# Designing an antibody Fv against ArdR

Target, antirestriction protein ArdR from Pseudomonadota: MTQLIEALRATATRWRAGNQEHPGGVVLVWEGEVYGWKNELRDPESERPGTYAVDKAGVVFKAEGGDNYNGAKAWVAVDPDGR

Starting Fv: VH: EVQLQQSGPELVQPGASVKISCKTSGYPFIILYIHWVKQSHGKSLEWIGGINSYNGKTSYKQSFKDKATLTVDKSSSTAYMELNSLTSEDSAVYYCATGSSSYWGQGTLVTVSA VL: DILLTQSPAILSVSPGERVSFSCRASQSVRRFLHWFQQRINGSPRLLIEYASVLHSGIPSRFSGSGSGTDFTLTINSVESEDIADYYCQQFLFYPYTFGSGTKLEIK

Predicted starting complex, target first:
Amino acid sequence: MTQLIEALRATATRWRAGNQEHPGGVVLVWEGEVYGWKNELRDPESERPGTYAVDKAGVVFKAEGGDNYNGAKAWVAVDPDGR
Amino acid sequence: EVQLQQSGPELVQPGASVKISCKTSGYPFIILYIHWVKQSHGKSLEWIGGINSYNGKTSYKQSFKDKATLTVDKSSSTAYMELNSLTSEDSAVYYCATGSSSYWGQGTLVTVSA
Amino acid sequence: DILLTQSPAILSVSPGERVSFSCRASQSVRRFLHWFQQRINGSPRLLIEYASVLHSGIPSRFSGSGSGTDFTLTINSVESEDIADYYCQQFLFYPYTFGSGTKLEIK
């Protein structure tokens, strides 16, 4: 989990360095690759369960609940030690 | 730059098995999903399955569940697909790709000769 | 499994013409559809991501539109290098599926 979170943070940081017109917010990652950005953590139903979001501070969130057809139910912070 | 380098072409007899490799570089392997795709000559692309490089969890198209086995080796940043019990219907080019399909391997030609 | 129907099977156009490729899904895939180009002897090349986002490094003459079940890839002025097969792919539900392809020919 810690190694995965560190890799997600590094990926998001690299994306932000090349996309400085999108400050703050969250970087969206699906199956290991950045596909988007939102100005704030919102609208989990727009994303599939298992999507990651990484904020400017490096906090990682995971879209949980729901299904691929209807989208996720919530963004849940990922605990670096196990969640 | 991200690269997916596949192993070279295979010429094999019916009933044999092959193991195709897909080595990644230029991207954190641990966060990737690696997907495998079959393309028979002159035909469309067919998704075989995918594997989560972090935990090794697999998903397969039902028709490939007994044909293909996907694995990863994190230490070498390499994904593998083993095809068993080969028949002429398995002759195709096989690709690996990242989960977003932004990056594709060069393809591995498998020819199953009678 | 979600069926993707591409039409027509073959498009034959002159250089500089505008061309559109159709992809229809048997059920909604929302925006989770990619378009690929495959030249003879080449690997698939991602053109359009998430129905409408131009992939990095792809010429701006390519564009994508649609959501749900009906999707369109457009080349606004065809060039000879665009001779290829074009595929759509849905990636919302496993198994991921591809359309049967549309072959672009240049007169």

The site spans ArdR's N-terminal helix, the stretch from Trp30 to Tyr35, and loops around Arg48 and Tyr69. Binder residues are marked H: (heavy) or L: (light), numbered sequentially along each chain; unprefixed residues belong to the target. All structures and binding effects here come from computer prediction, not laboratory measurement. Each step is compared with the parent sequence, the best design so far.

## 1. H:p.Ser100Ile

In CDR-H3, H:Ser100 touches Glu33 and hydrogen-bonds to it through side chain and backbone. What does isoleucine do here?

Prediction: The modelled interaction gets stronger, and the substitution is kept. Isoleucine retains the backbone bond and packs against Trp30, Glu33 and Tyr35. Covering aromatic surface probably outweighs the lost hydroxyl bond.

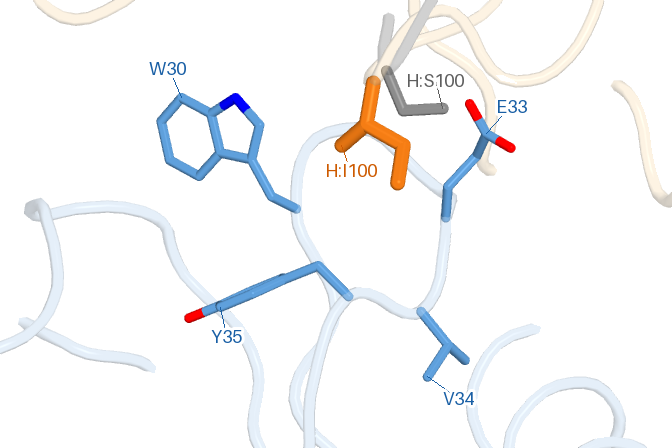
H:p.Ser100Ile beside Trp30, Glu33 and Tyr35, with the old side chain gray, the new orange and the target blue. These views use one predicted model apiece and draw its polar contacts as dashes; a bond that most other predictions lack is treated as absent in the text.

## 2. L:p.Leu92Asp

L:Leu92 in CDR-L3 rests against Arg48 and Asn68, its backbone bonding to Asn68. How does a negative charge fare?

Prediction: Aspartate is expected to reduce affinity, so the parent stands. Only the backbone bond survives, and no salt bridge with Arg48 appears. Nonpolar packing seems more useful here than charge.

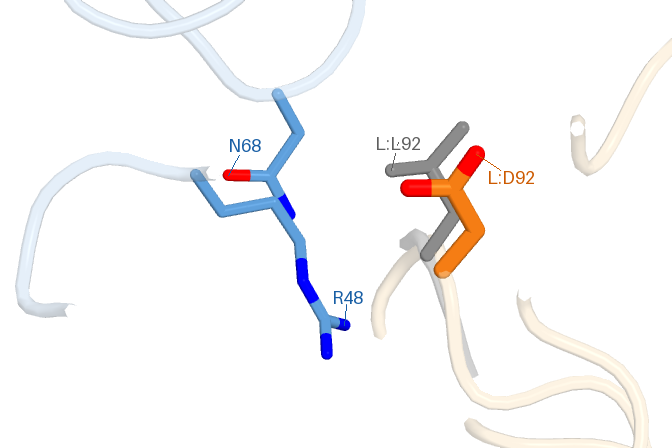
L:p.Leu92Asp with Arg48 and Asn68.

## 3. H:p.Tyr27Leu + H:p.Ile30Phe

In CDR-H1, H:Tyr27 packs on Gly32 and bonds to its backbone, while H:Ile30 touches Gln3. What if the aromatic and aliphatic side chains trade places?

Prediction: The modelled interaction weakens, and both are dropped. Leucine holds no steady contact, and phenylalanine only grazes Gln3. Either loss could be responsible.

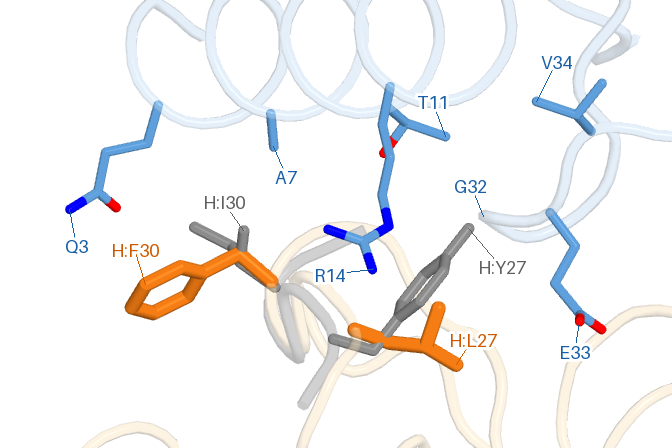
H:p.Tyr27Leu + H:p.Ile30Phe near Gln3 and Gly32.

## 4. H:p.Leu32Arg + L:p.Tyr94Phe

H:Leu32 lies against Gly32, and L:Tyr94 hydrogen-bonds to Glu31. What follows from adding a charge and removing a hydroxyl?

Prediction: Expected affinity falls sharply, and the pair is discarded. Arginine scarcely reaches Glu31 or Gly32, and phenylalanine cannot bond to Glu31. H:Ile31 also loses Thr11 and H:Ile100 loses Trp30, suggesting a wider disturbance that cannot be assigned to either substitution.

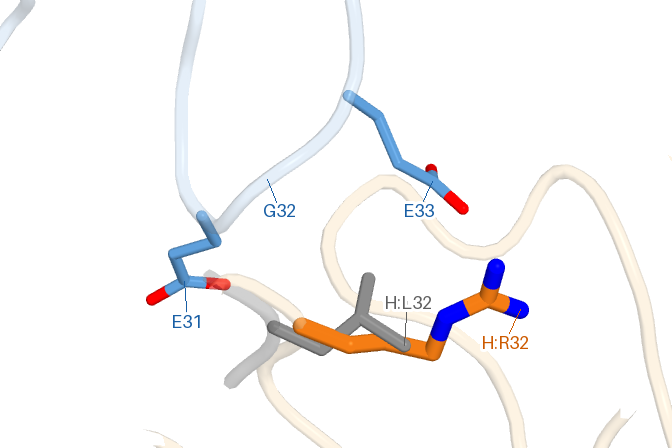
H:p.Leu32Arg beside Glu31, Gly32 and Glu33.

## 5. L:p.Arg30Lys

L:Arg30 in CDR-L1 bonds to the backbones of Glu45 and Asn68. Does the kind of positive side chain matter?

Prediction: Lysine is expected to enhance affinity and joins the parent sequence. It packs on Tyr69 and bonds to its backbone, while L:Ser28 and L:Leu92 also gain contact with Tyr69. The slimmer side chain may let these loops close around the ring.

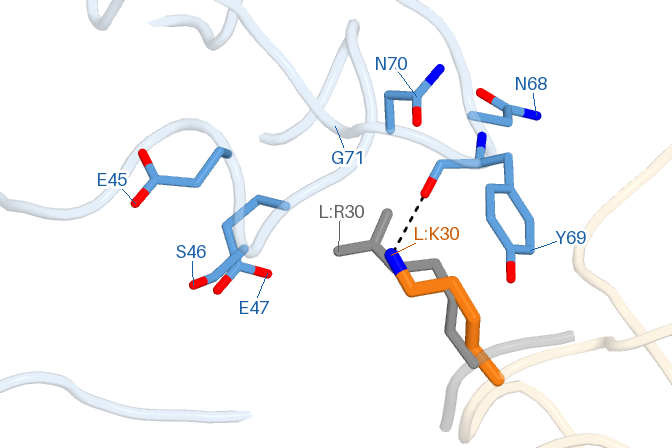
L:p.Arg30Lys among Glu45, Asn68 and Tyr69.

## 6. L:p.Lys30Val + L:p.Tyr96Phe

L:Lys30 packs on Tyr69 and bonds to its backbone; L:Tyr96 bonds to Glu31. What happens when both become nonpolar?

Prediction: The modelled interaction becomes much weaker, so neither is retained. Valine still touches Tyr69, but phenylalanine hardly meets Glu31. Both hydrogen bonds vanish, as does the one from L:Ser28 to Tyr69; together these losses plausibly explain the drop.

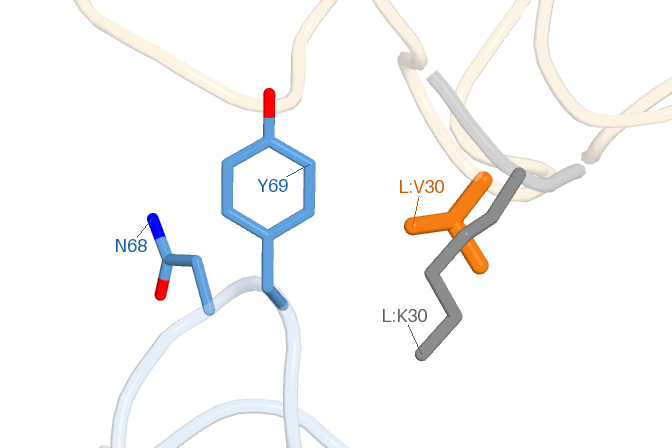
L:p.Lys30Val with Asn68 and Tyr69.

## 7. L:p.Phe91Asn

L:Phe91 packs against Arg48 and bonds to it through the backbone. How does an amide compare with the ring?

Prediction: Asparagine is expected to reduce affinity and is set aside. It adds a hydrogen bond to Arg48 but gives up the packing, and H:Ile100 loses Trp30. An aromatic face probably suits arginine's flat, charged group better.

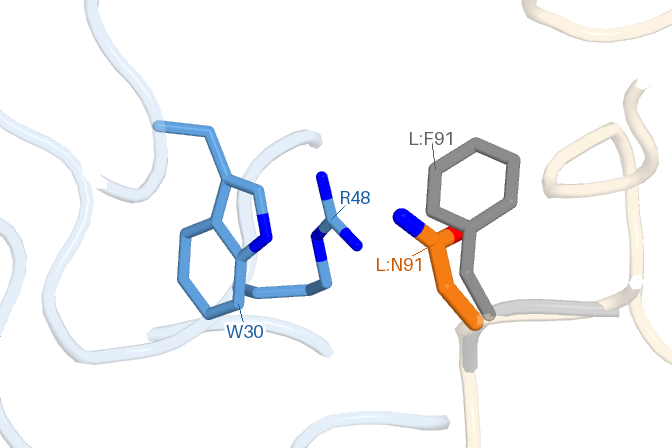
L:p.Phe91Asn near Trp30 and Arg48.

## 8. H:p.Ser102Asn

Both the side chain and backbone of H:Ser102 bond to Glu33. What does a larger polar residue change?

Prediction: The parent stays, as the modelled interaction gets weaker. Asparagine makes little contact with Glu33, and H:Ser101 loses its backbone bond too. The loop likely needs a small residue to cradle the carboxylate.

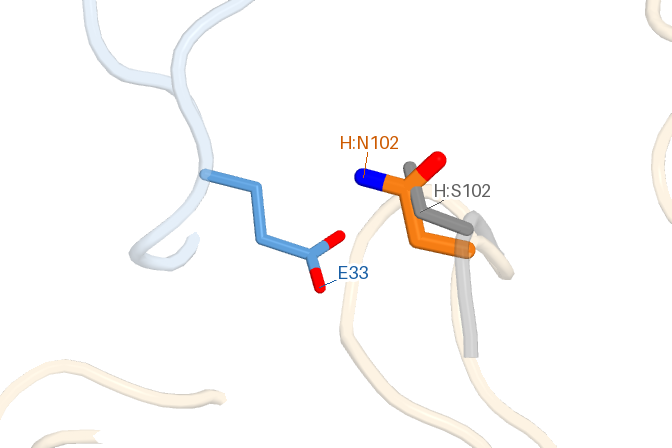
H:p.Ser102Asn beside Glu33.

## 9. H:p.Ile31Arg + H:p.Gly99Arg

H:Ile31 packs against Leu4, Ala7, Leu8, Thr11 and Gly32, sharing a backbone bond with Gly32. The backbone of H:Gly99 bonds to Glu33. How do arginines behave at these positions?

Prediction: They are expected to reduce affinity greatly and are rejected. No reliable pose emerges, so new contacts are unknown. Charge against the nonpolar helix face, crowding near Glu33, or both could be the cause.

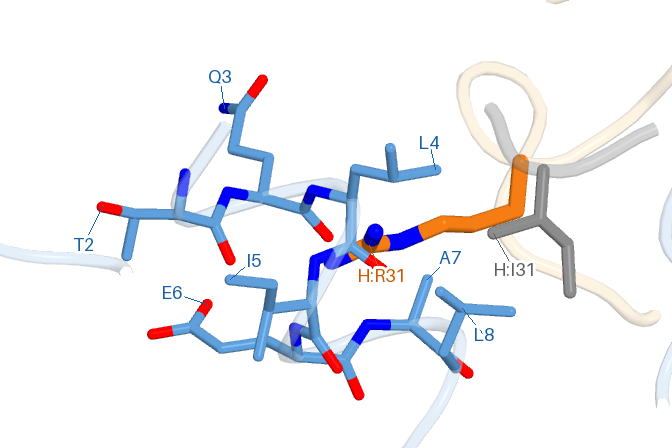
H:p.Ile31Arg, laid onto the parent's pose, beside Leu4, Ala7 and Leu8.

## 10. H:p.Ile100Thr

H:Ile100 contacts Trp30, Glu33 and Tyr35, with a backbone bond to Glu33. What about a branched residue bearing a hydroxyl?

Prediction: Threonine weakens the modelled interaction, so isoleucine remains. A side-chain bond to Glu33 returns, but the aromatic contacts disappear, along with backbone bonds from H:Ser101 and H:Ser102. As with serine, a hydroxyl seems a poor exchange for hydrophobic bulk.

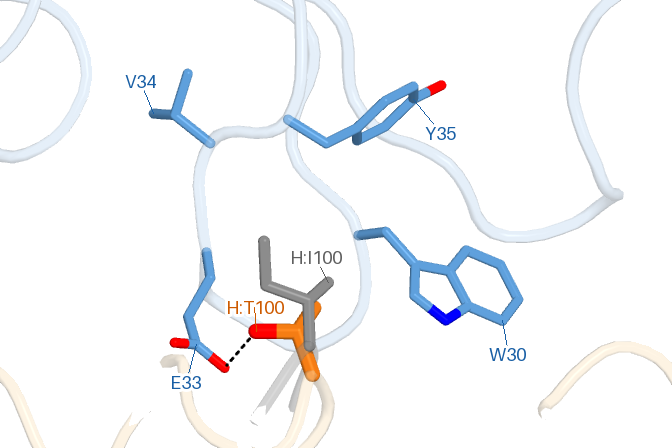
H:p.Ile100Thr beside Trp30, Glu33 and Tyr35.

## 11. H:p.Tyr33Val + L:p.Phe32Tyr

H:Tyr33 touches Glu31 and shares a backbone bond with it; L:Phe32 packs on Arg48. What comes of shrinking one and giving the other a hydroxyl?

Prediction: The pair is expected to enhance affinity, and both are carried forward. The new residues make the same contacts as the old, which leaves the gain unexplained, and neither can be credited alone.

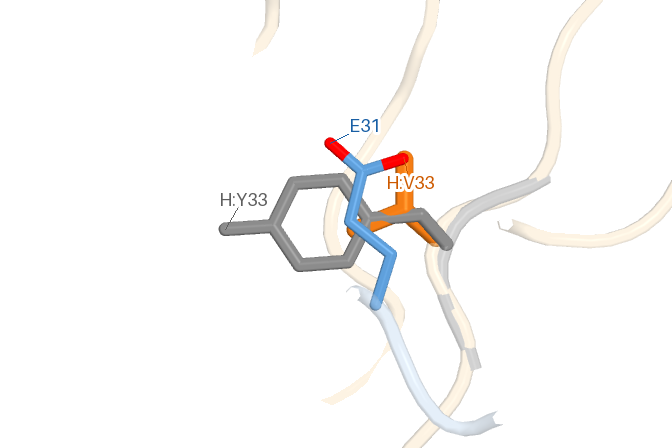
H:p.Tyr33Val next to Glu31.

## 12. L:p.Tyr50Lys

L:Tyr50 in CDR-L2 leans on Tyr35. What is the effect of lysine?

Prediction: The modelled interaction is about the same, and the parent is retained. Lysine only brushes Tyr35, while L:Tyr96 regains a bond to Glu31. The ring contact may contribute little.

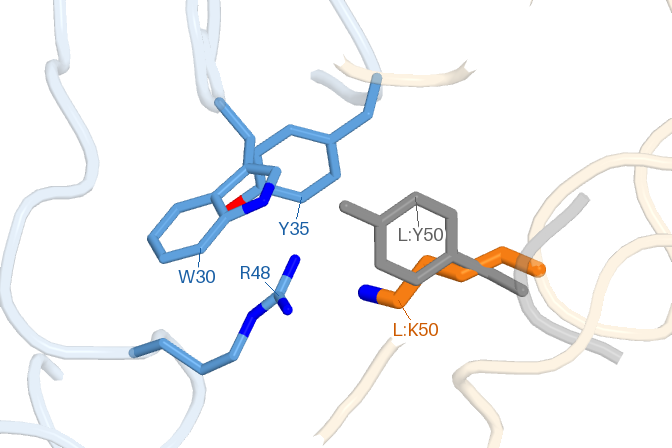
L:p.Tyr50Lys near Trp30, Tyr35 and Arg48.

## 13. L:p.Arg31His

L:Arg31 forms a salt bridge with Glu47 and bonds to the Ser46 backbone. How does histidine compare?

Prediction: Expected affinity hardly changes, and arginine stays. Histidine has no lasting target contact, so the salt bridge appears dispensable, perhaps because water competes for those charges.

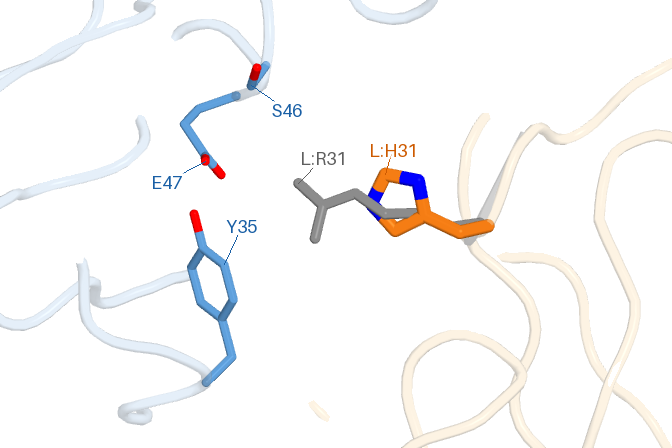
L:p.Arg31His near Ser46 and Glu47.

## 14. H:p.Tyr54Arg

In CDR-H2, H:Tyr54 packs on Leu4 and bonds to the Met1 backbone. What does arginine do there?

Prediction: The modelled interaction holds level, leaving the parent in place. Arginine keeps the Leu4 contact but not the Met1 bond, and H:Pro28 gains Ala7 as H:Ile31 loses Leu4. A bond to a possibly mobile terminus may be worth little.

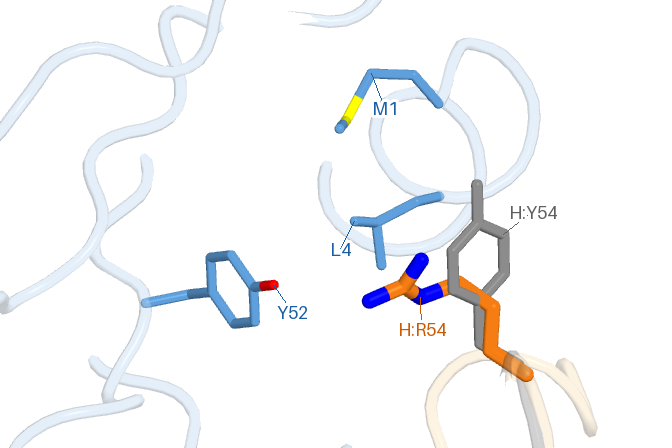
H:p.Tyr54Arg with Met1 and Leu4.

## 15. L:p.Leu92Thr

L:Leu92 now packs against Arg48, Asn68 and Tyr69, keeping its backbone bond to Asn68. How does a small, uncharged polar residue fare?

Prediction: Threonine is expected to reduce affinity and is not adopted. Like aspartate, it keeps only the backbone bond, which suggests that leucine's nonpolar reach is what matters.

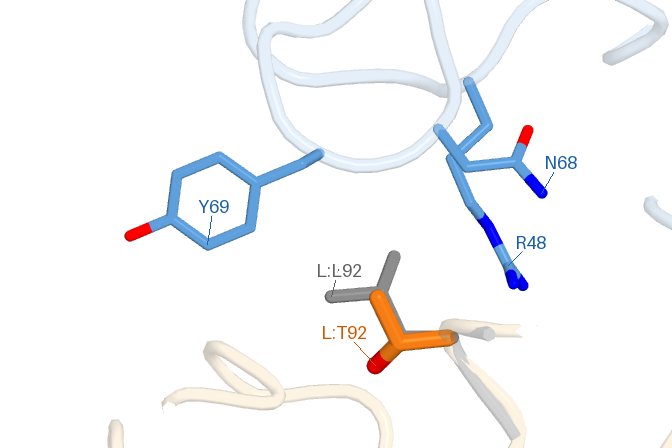
L:p.Leu92Thr with Arg48, Asn68 and Tyr69.

## 16. H:p.Tyr54Asn

H:Tyr54 still touches Leu4 and bonds to Met1. What if a short amide replaces it?

Prediction: No clear shift appears in the modelled interaction, so tyrosine stays. Asparagine loses the Met1 bond and barely reaches Leu4, implying that neither contact is essential.

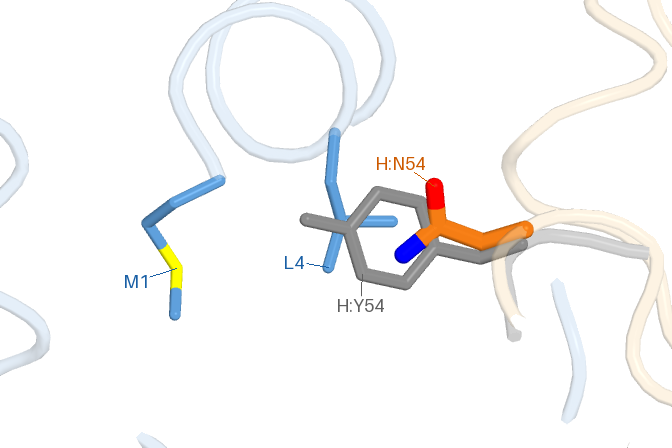
H:p.Tyr54Asn with Met1 and Leu4.

## 17. L:p.Tyr50Leu

L:Tyr50 packs against Tyr35. How does an aliphatic side chain compare?

Prediction: Expected affinity is essentially unchanged, and the parent stands. Leucine preserves the Tyr35 contact. Since lysine does about as well with almost none, the position looks permissive.

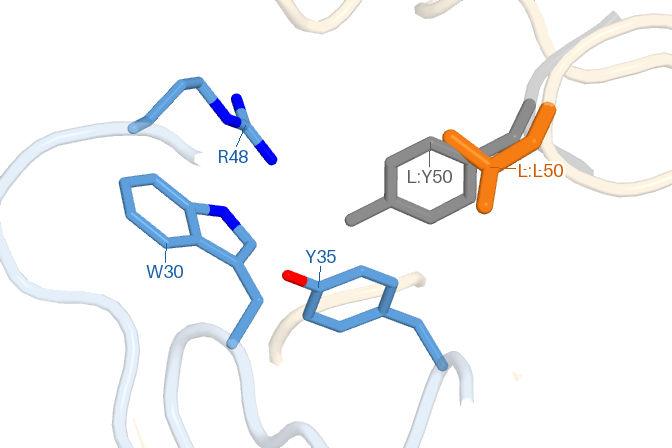
L:p.Tyr50Leu near Trp30, Tyr35 and Arg48.

## Which design comes out best?

The design from step 11 carries H:p.Tyr33Val + H:p.Ser100Ile + L:p.Arg30Lys + L:p.Phe32Tyr. Its modelled interaction is far stronger than the starting Fv's, and its interface is confidently predicted.

Final Fv: VH: EVQLQQSGPELVQPGASVKISCKTSGYPFIILVIHWVKQSHGKSLEWIGGINSYNGKTSYKQSFKDKATLTVDKSSSTAYMELNSLTSEDSAVYYCATGISSYWGQGTLVTVSA VL: DILLTQSPAILSVSPGERVSFSCRASQSVKRYLHWFQQRINGSPRLLIEYASVLHSGIPSRFSGSGSGTDFTLTINSVESEDIADYYCQQFLFYPYTFGSGTKLEIK

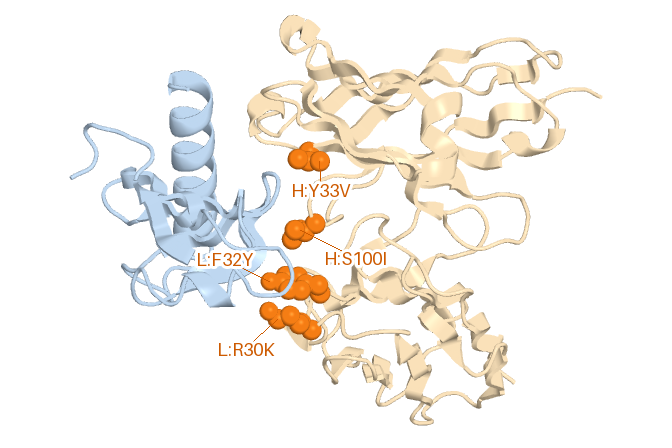
The final complex, with ArdR pale blue, the Fv pale orange and substituted side chains as orange spheres.

## What does ArdR want from a binder?

The predictions favor hydrophobic packing beside a hydrogen-bond network on Glu31, Gly32 and Glu33. They prefer isoleucine at H:100 against Trp30, with small H:Ser102 helping to hold Glu33. On the light chain they favor an aromatic ring at L:91 against Arg48, leucine at L:92 and lysine at L:30 beside Tyr69. H:Val33 and L:Tyr32 are supported as a pair.

Evidence from paired substitutions is less specific. It argues for keeping nonpolar H:Ile30 and H:Ile31 on the helix, H:Tyr27 and H:Leu32 at Gly32, compact H:Gly99, and the hydroxyls of L:Tyr94 and L:Tyr96. Positions H:54, L:31 and L:50 tolerate the replacements tried.

The predictions discourage trading packing at H:100, L:91 or L:92 for small polar groups, and adding arginines around Glu31 to Glu33 merely because that stretch is acidic.